Reshaping a Minibinder Against a MarR-Family Regulator

The target is a DNA-binding transcriptional regulator of the MarR family from Kosakonia, possibly a single domain of it. A helical, 86-residue minibinder sits against its C-terminal helix and a neighbouring patch of helix and loop. All structures and binding outcomes here come from computation, not experiment.

Target sequence: MDNPGLLSSVHLLYLASHNLRLLIDEKVKEYELGFNSWMVLVFIRNEPALLTQREIAARLGLKEPSVGELIKQLMKRKYLARAVDVHDRRKYAIKITAPGMATYDAVQQALMPVLGDVFNALDLSHLQKALTTILLTTKEYIAEGE

Starting binder: GIRADMRALLDKYSNLSYLSRIPVIEAQFDIFRKNARESGVSKEDRKRGLRLILKAANEVIDAKNSAELRQIAKDLAAKLIAIVES

Folding the sequences together gives this model.
């Protein structure tokens, strides 16, 4: 009982995560975004004053140079811009632009109904607690690996 | 030490958002693990710390506002400091 259920859960978690990434990639590609660049835009749009590249990297499970490259690509597409604000040192140096905000809103309008359908029957609080338990418990074993 | 690290973290996240809920708890876990290792905290007490972190994670998922989120994080910090400094 326990071993087949455990291995099945690991396999299903991987497949569900993989399919969600593919779905999001498909929906954002017409805006010249991929999953990772979309998530960077989400983080900066919603928490612009607090996040370093290291913190974004940690949230995505990416290395810092990869996040730096994603930010440079978003700036090239004019979705982000460098902000120089000598009056408020708490502000993030990179800000979302008006085109970036318009793109964010358009993607939200296209993506949220699809994600709503995908998650419709689920208890999101219970799901978040289960996923967070896995995240934090695995982290304990990774740290022991040195 | 762990007191200073926790204060710096909580000062940085003085206005907690829903997107920062789990990242802040995760950062507290990182601070705890580093300090517990350096202080020679027992395996039993490290497991107790993990249980406290998991409980706080569940609480922030259900929190209704930023003040509640911040209070949960402050309470967790105090409990983890107590384990490391005991």
């Amino acid at each position: 009982m326990d071993n087949p259920g455990l291995l099945s859960s690991v396999h299903l978690l991987y497949l569900a995560s993989h399919n969600l990434r593919l779905l999001i990639d498909e929906k954002v590609k017409e805006y010249e975004l991929g999953f990772n660049s979309w998530m960077v835009l989400v983080f900066i749009r919603n928490e612009p004053a607090l996040l370093t590249q290291r913190e974004i990297a940690a949230r995505l499970g990416l290395k810092e140079p990869s996040v730096g490259e994603l930010i440079k690509q978003l700036m090239k597409r004019k979705y982000l811009a460098r902000a120089v604000d000598v009056h408020d040192r708490r502000k993030y140096a990179i800000k979302i632009t008006a085109p970036g905000m318009a793109t964010y809103d358009a993607v939200q309008q296209a993506l949220m109904p699809v994600l709503g359908d995908v998650f419709n029957a689920l208890d999101l609080s219970h799901l978040q607690k289960a996923l967070t338990t896995i995240l934090l418990t695995t982290k304990e074993y990774i740290a022991e690996g040195e | 030490g762990i007191r200073a690290d926790m204060r710096a973290l909580l000062d940085k996240y003085s206005n907690l958002s829903y997107l920062s809920r789990i990242p802040v708890i995760e950062a507290q876990f990182d601070i705890f693990r580093k300090n517990a290792r350096e202080s020679g905290v027992s395996k039993e007490d490290r497991k107790r710390g993990l249980r406290l972190i998991l409980k706080a994670a569940n609480e922030v998922i259900d929190a209704k506002n930023s003040a509640e989120l911040r209070q949960i994080a402050k309470d967790l910090a105090a409990k983890l400091i107590a384990i490391v400094e005991s």

The site spans roughly Asn46 to Arg59 and Ser125 to Ala143 of the target. Mutations are always in the binder, and each trial is compared with the best design so far, initially the starting one.

1. Ser20→Lys replaces a small helix 2 residue that hydrogen-bonds to target Glu47 and Arg59. Predicted affinity falls. The lysine forms a salt bridge with Glu47 but gives up Arg59, and binder Ser17 loses its bond to Glu47. A long, positive side chain probably fits poorly beside the arginine.

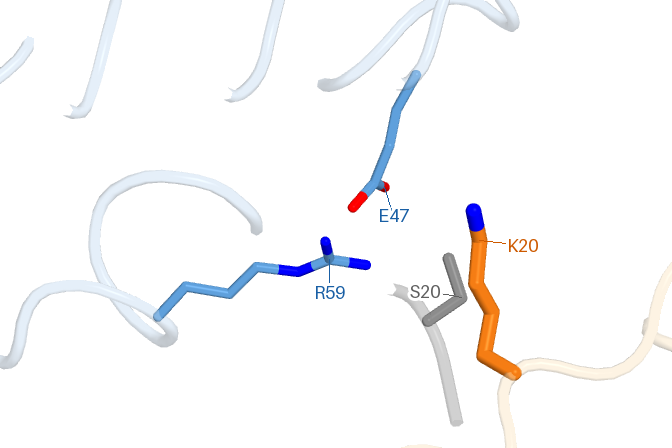
Ser20→Lys near target Glu47 and Arg59, with the old side chain gray, the new one orange and target residues blue. Here and below, any dashes link polar atoms that lie close in one sampled model; some don't hold up in repeat predictions, and the text doesn't count them.

2. Ile22→Leu and Pro23→Leu alter helix 2 residues resting on target Thr132 and Arg59, respectively. Predicted affinity falls sharply. No reliable binding arrangement emerges, so contacts cannot show which mutation is responsible.

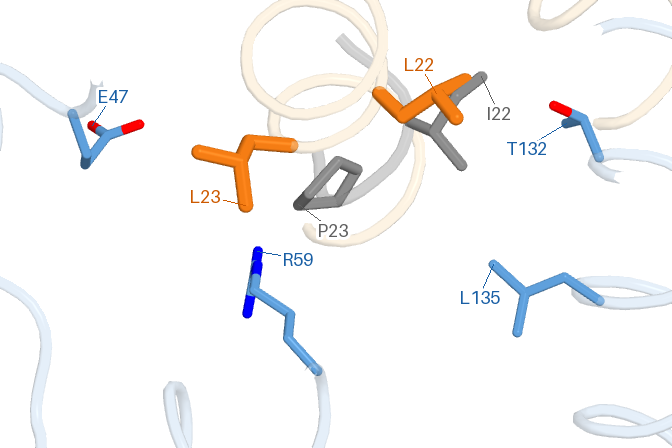
Ile22→Leu and Pro23→Leu with target Glu47, Arg59, Thr132 and Leu135.

3. Ser17→Leu, Ile22→Thr and Phe29→Leu come together. Loop residue Ser17 bonds to target Glu47, Ile22 touches Thr132, and Phe29, on helix 2, covers Leu136, Lys139 and Glu140. The set is predicted to weaken binding. Leu17 lies against target Asn46 and Thr22 keeps Thr132, but Leu29 only grazes its partners. Losing the ring's broad surface may contribute.

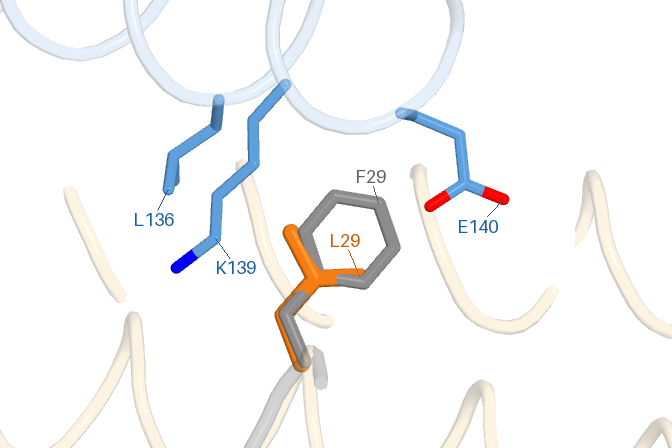
Phe29→Leu with target Leu136, Lys139 and Glu140.

4. Asp30→Gln neutralizes a helix 2 residue that forms a salt bridge with target Lys139. Predicted affinity drops. The glutamine makes no lasting contact, suggesting that the negative charge is what holds the lysine.

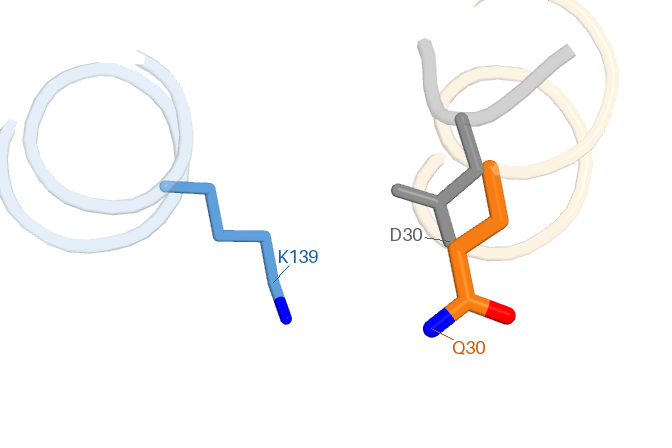
Asp30→Gln beside target Lys139.

5. Glu26→Tyr changes a helix 2 residue touching target Leu135, and Ile61→Trp a helix 3 residue against Ser125, Gln128 and Lys129. The pair is predicted to weaken binding. Tyr26 meets Leu136 and Lys139, and Trp61 bonds to Thr132, but binder Ser17, Ser20 and Asp62 lose hydrogen bonds. The bulky rings may shift the binder's seating.

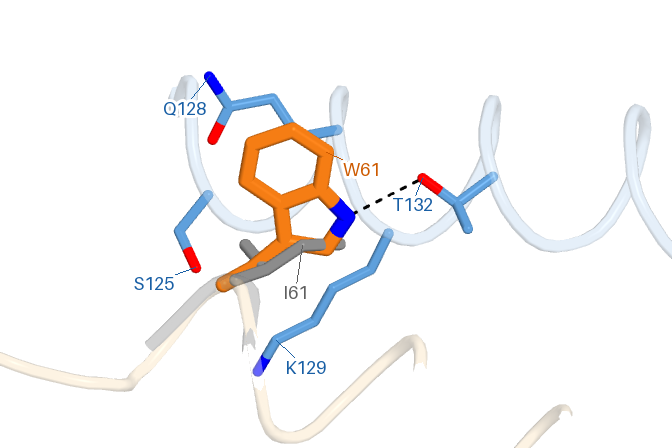
Ile61→Trp with target Ser125, Gln128, Lys129 and Thr132.

6. Leu50→Phe and Asn58→Asp both lie on helix 3, where the leucine scarcely reaches target Leu136 and the asparagine leans on Lys129. Predicted affinity rises, and both mutations are carried forward. Phe50 spreads across Leu136, Thr137 and Glu140, while Asp58 stays against Lys129. The ring plausibly fills spare room and the acid complements the lysine, though their effects cannot be separated.

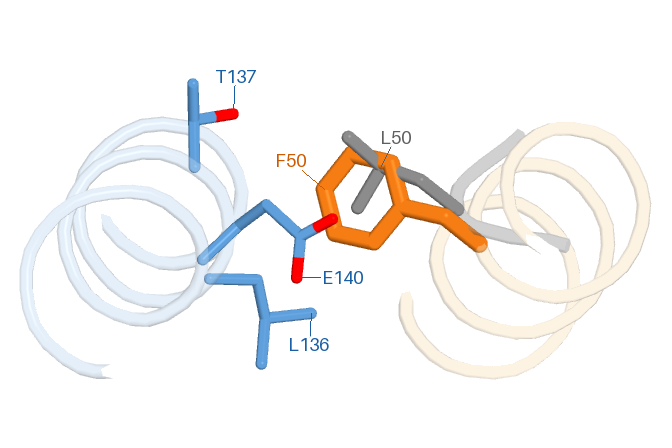
Leu50→Phe with target Leu136, Thr137 and Glu140.

7. Phe29→Ser and Ile61→His replace hydrophobic residues lying against target Lys139 and Glu140, and against Gln128 and Lys129, respectively. Predicted affinity declines. His61 bonds to Thr132 and the Gln128 backbone, while Ser29 merely brushes Glu140. The new polar contacts may not repay the lost packing.

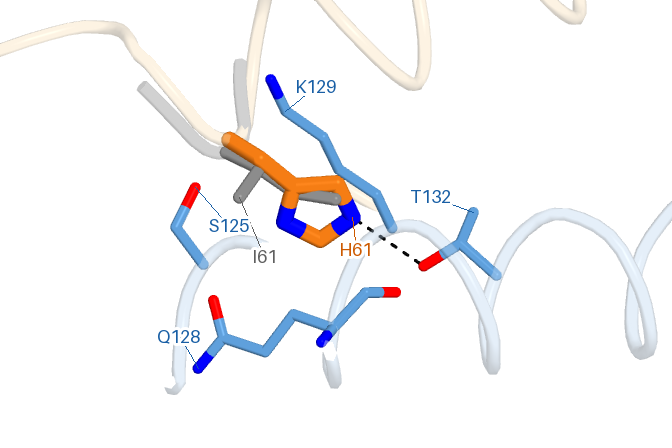
Ile61→His with target Ser125, Gln128, Lys129 and Thr132.

8. Arg33→His changes a helix 2 residue that touches target Ala143 and bonds to the Lys139 backbone, close to that lysine's positive charge. This is predicted to strengthen binding, and it is kept. His33 retains Ala143 and hydrogen-bonds to Glu144. Binder Phe29 also reaches Ala143, and binder Arg46 pairs with Glu144. A compact, mostly neutral ring likely relieves repulsion and lets the helices settle together.

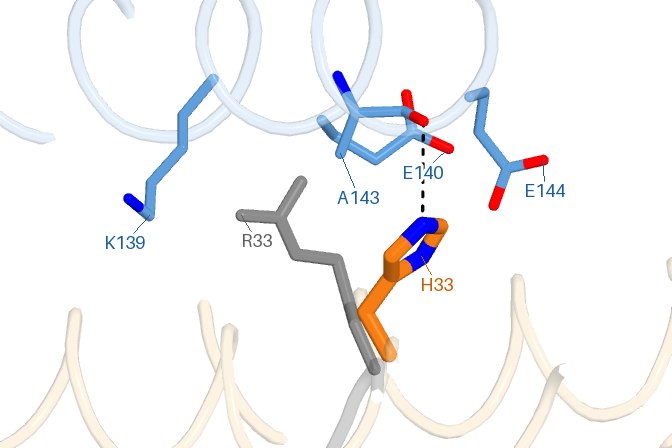
Arg33→His with target Lys139, Glu140, Ala143 and Glu144.

9. Leu19→Phe, Ala57→Lys and Leu69→Arg span helices 2, 3 and 4. Leu19 touches target Asn46, Ala57 hardly reaches Thr132 and Leu136, and Leu69 has no stable contact. Predicted affinity rises, and all three join the best design so far. Phe19 keeps Asn46 and Arg69 remains unengaged. Lys57 lies along Thr132, Thr133 and Leu136, bonding to both threonines and the Lys129 backbone. Its long stem and polar tip plausibly suit this mixed surface, but it is not tested alone.

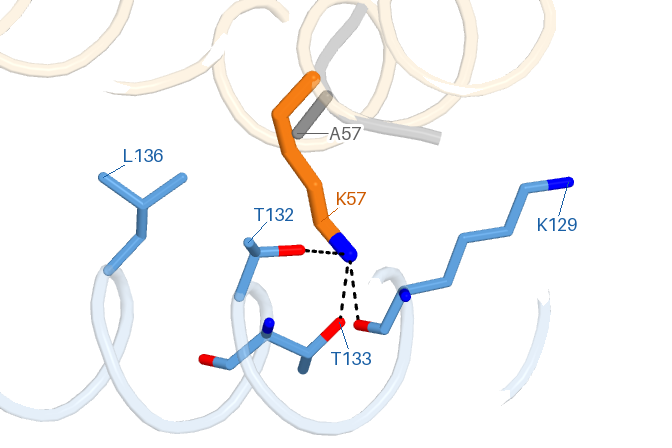
Ala57→Lys with target Lys129, Thr132, Thr133 and Leu136.

10. Ser20→Tyr revisits the serine bonded to target Glu47 and Arg59. Predicted affinity falls. The tyrosine bonds to the Phe43 backbone and touches Asn46, Glu47 and Arg59, but the serine's bonds vanish, and binder Tyr13 and Ser17 leave target Ala49 and Pro48. As with lysine, a large side chain seems to disturb the adjacent binder loop.

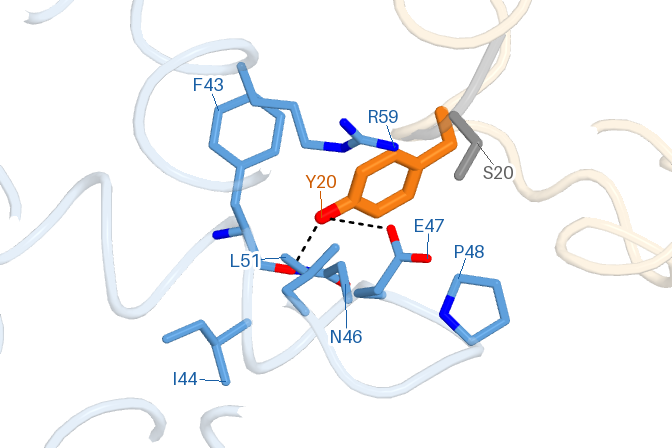
Ser20→Tyr among target Phe43, Asn46, Glu47, Pro48 and Arg59.

11. Pro23→Glu, Arg46→Lys and Ile53→Tyr alter the proline against target Arg59 and two helix 3 residues, one paired with Glu144 and one grazing Leu136. They are predicted to weaken binding greatly. The binder's placement becomes uncertain, leaving no contacts to interpret. Trial 2 also removes Pro23, hinting that its rigid ring matters, although neither trial isolates it.

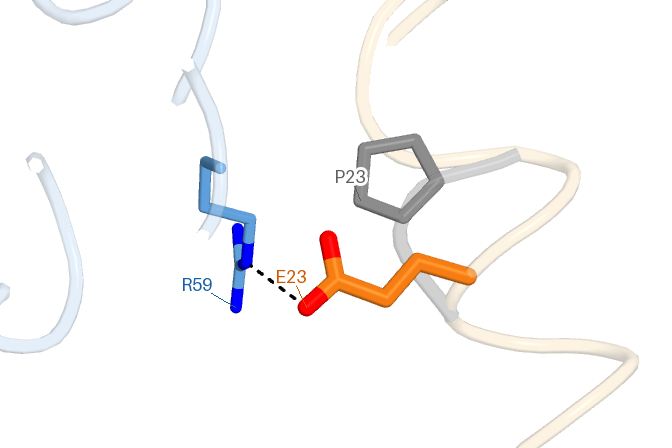
Pro23→Glu beside target Arg59.

12. Asp58→Glu lengthens the acid resting on target Lys129. Predicted affinity is essentially unchanged, and Asp58 stays. The glutamate forms a salt bridge with Lys129, whose benefit may be offset by the cost of ordering a more flexible side chain.

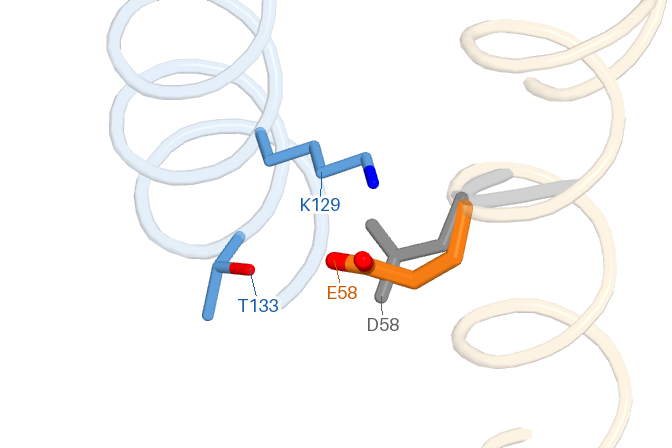
Asp58→Glu with target Lys129 and Thr133.

13. Tyr13→His, Ile53→Gly and Lys57→Asn are combined. Loop residue Tyr13 touches target Ala49 and bonds to Arg59, Ile53 grazes Leu136, and Lys57 reaches from Lys129 to Leu136. Predicted affinity falls steeply. His13 makes only faint contact, Gly53 none, and Asn57 keeps just Thr132 and Leu136. Shorter side chains probably loosen both patches, and glycine may destabilize helix 3.

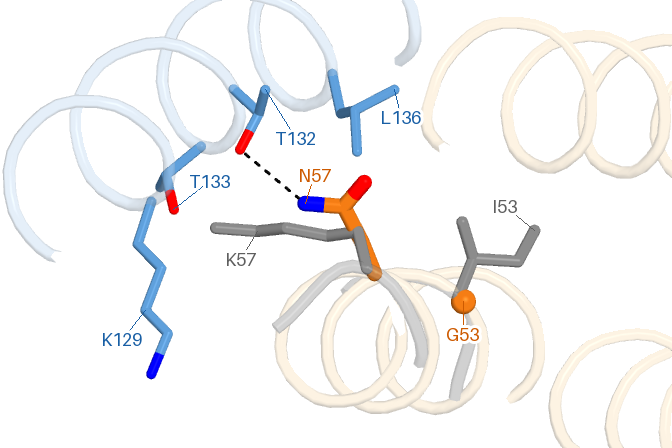
Lys57→Asn and Ile53→Gly with target Lys129, Thr132, Thr133 and Leu136.

14. Lys12→Arg, Asn15→Gln and Ser20→Ala come next. Lys12, on helix 1, bonds to target Glu55 and the backbone of target Leu50; loop residue Asn15 touches Pro48; Ser20 bonds to Glu47 and Arg59. Predicted affinity holds about level, and the set is not adopted. Arg12 preserves the lysine's bonds, while Gln15 and Ala20 make little contact. Smallness may therefore matter more than hydrogen bonding at position 20, although compensation is possible.

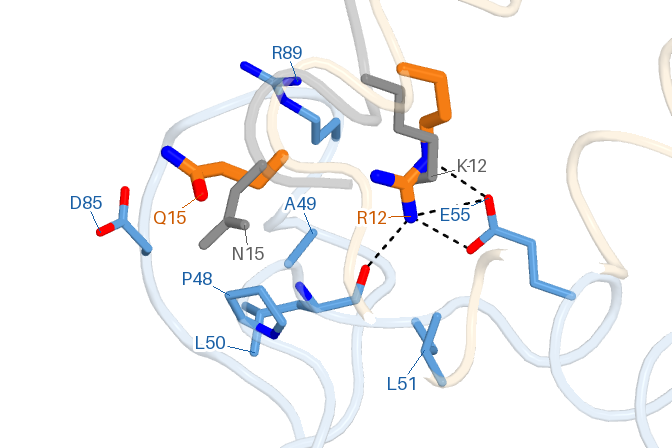
Lys12→Arg and Asn15→Gln with target Pro48, Ala49, Leu50 and Glu55.

15. Lys12→His, Phe29→Arg and Leu54→Gln replace the partner of target Glu55, the ring over Lys139, Glu140 and Ala143, and a helix 3 residue against Leu136. Predicted affinity plunges. No dependable complex is modelled, so any explanation is tentative, but the set removes a salt-bridging charge and hydrophobic anchors at once.

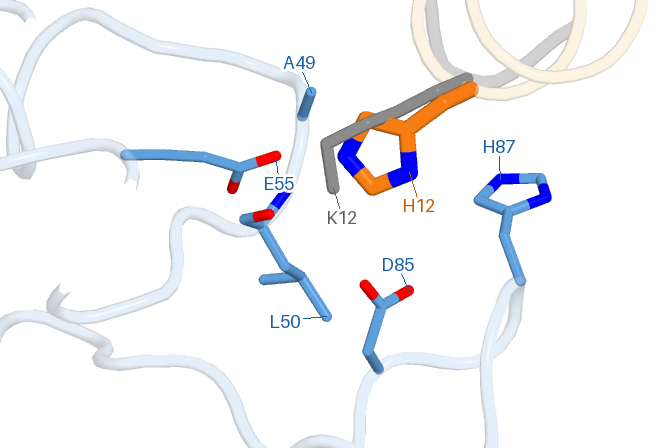
Lys12→His, overlaid on the earlier design's pose, near target Ala49, Leu50 and Glu55.

16. Tyr13→Arg and Phe50→Val replace the ring meeting target Ala49 and Arg59 and the one covering Leu136, Thr137 and Glu140. The pair is predicted to weaken binding substantially. Arg13 pairs with Glu55 but sits near the similarly charged Arg59, and Val50 touches only Glu140. Repulsion and lost packing could both contribute.

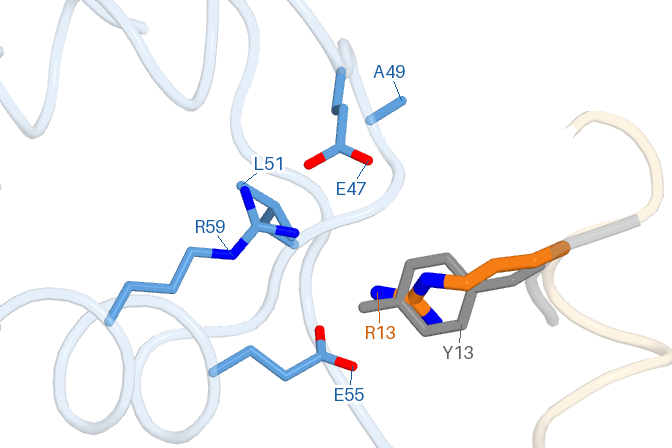
Tyr13→Arg with target Glu47, Ala49, Glu55 and Arg59.

17. Glu26→Arg changes a residue now skimming target Leu135, Leu136 and Lys139, while Phe29→Gly removes the ring over Lys139, Glu140 and Ala143. Predicted affinity falls markedly. Arg26 touches Leu135 and bonds to the backbone of target Ala58, but brings positive charge near Lys139. Gly29 makes no stable contact, and binder His33 leaves Ala143. Repulsion and an emptied contact surface are both plausible causes.

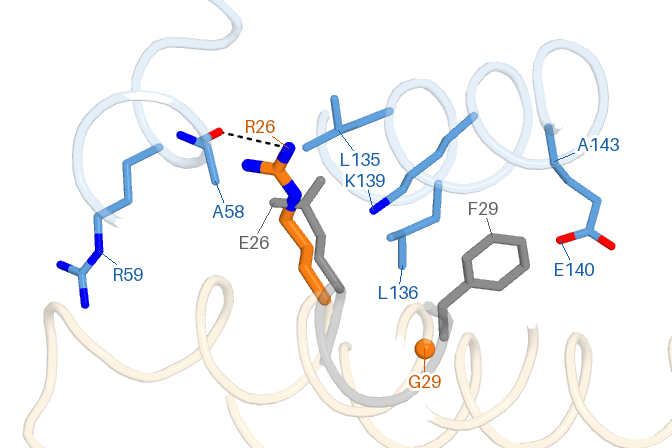
Glu26→Arg and Phe29→Gly with target Ala58, Leu135, Lys139, Glu140 and Ala143.

The best design overall comes from trial 9 and carries Leu19→Phe, Arg33→His, Leu50→Phe, Ala57→Lys, Asn58→Asp and Leu69→Arg. Its interface is modelled with confidence, and its predicted affinity is far above that of the starting binder.

Final binder: GIRADMRALLDKYSNLSYFSRIPVIEAQFDIFHKNARESGVSKEDRKRGFRLILKAKDEVIDAKNSAERRQIAKDLAAKLIAIVES

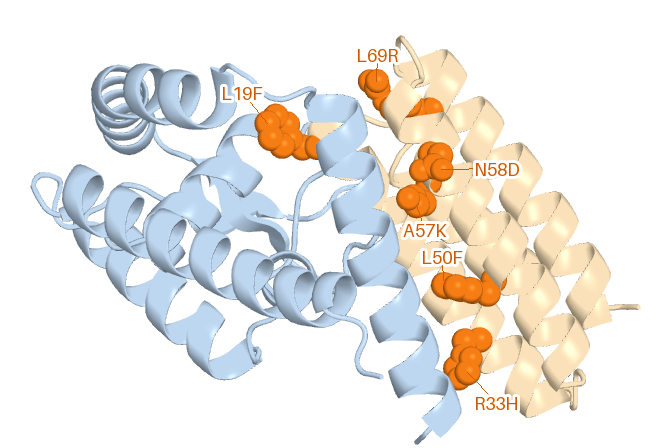
The final complex, with the target pale blue, the binder pale orange and side chains that differ from the start as orange spheres.

Along the target's C-terminal helix, the predictions favor broad packing from binder Phe29 and Phe50, supported by Leu54 and Ile61, over Leu136 and the surrounding polar side chains. They favor a long, polar-tipped Lys57 by target Thr132 and Thr133, a compact His33 by Ala143 and Glu144, and acids at binder positions 30 and 58 facing target Lys139 and Lys129. At the other patch, they favor lysine or arginine at binder position 12 for target Glu55, Tyr13 and Pro23 against target Arg59, and a small residue at position 20.

The predictions disfavor shrinking the aromatic anchors, enlarging position 20, and placing positive charge beside target Arg59 or Lys139. Only the preferences at positions 20, 30 and 33, and the tolerance for either acid at 58, rest on single mutations; the others are inferred from combined changes and modelled contacts.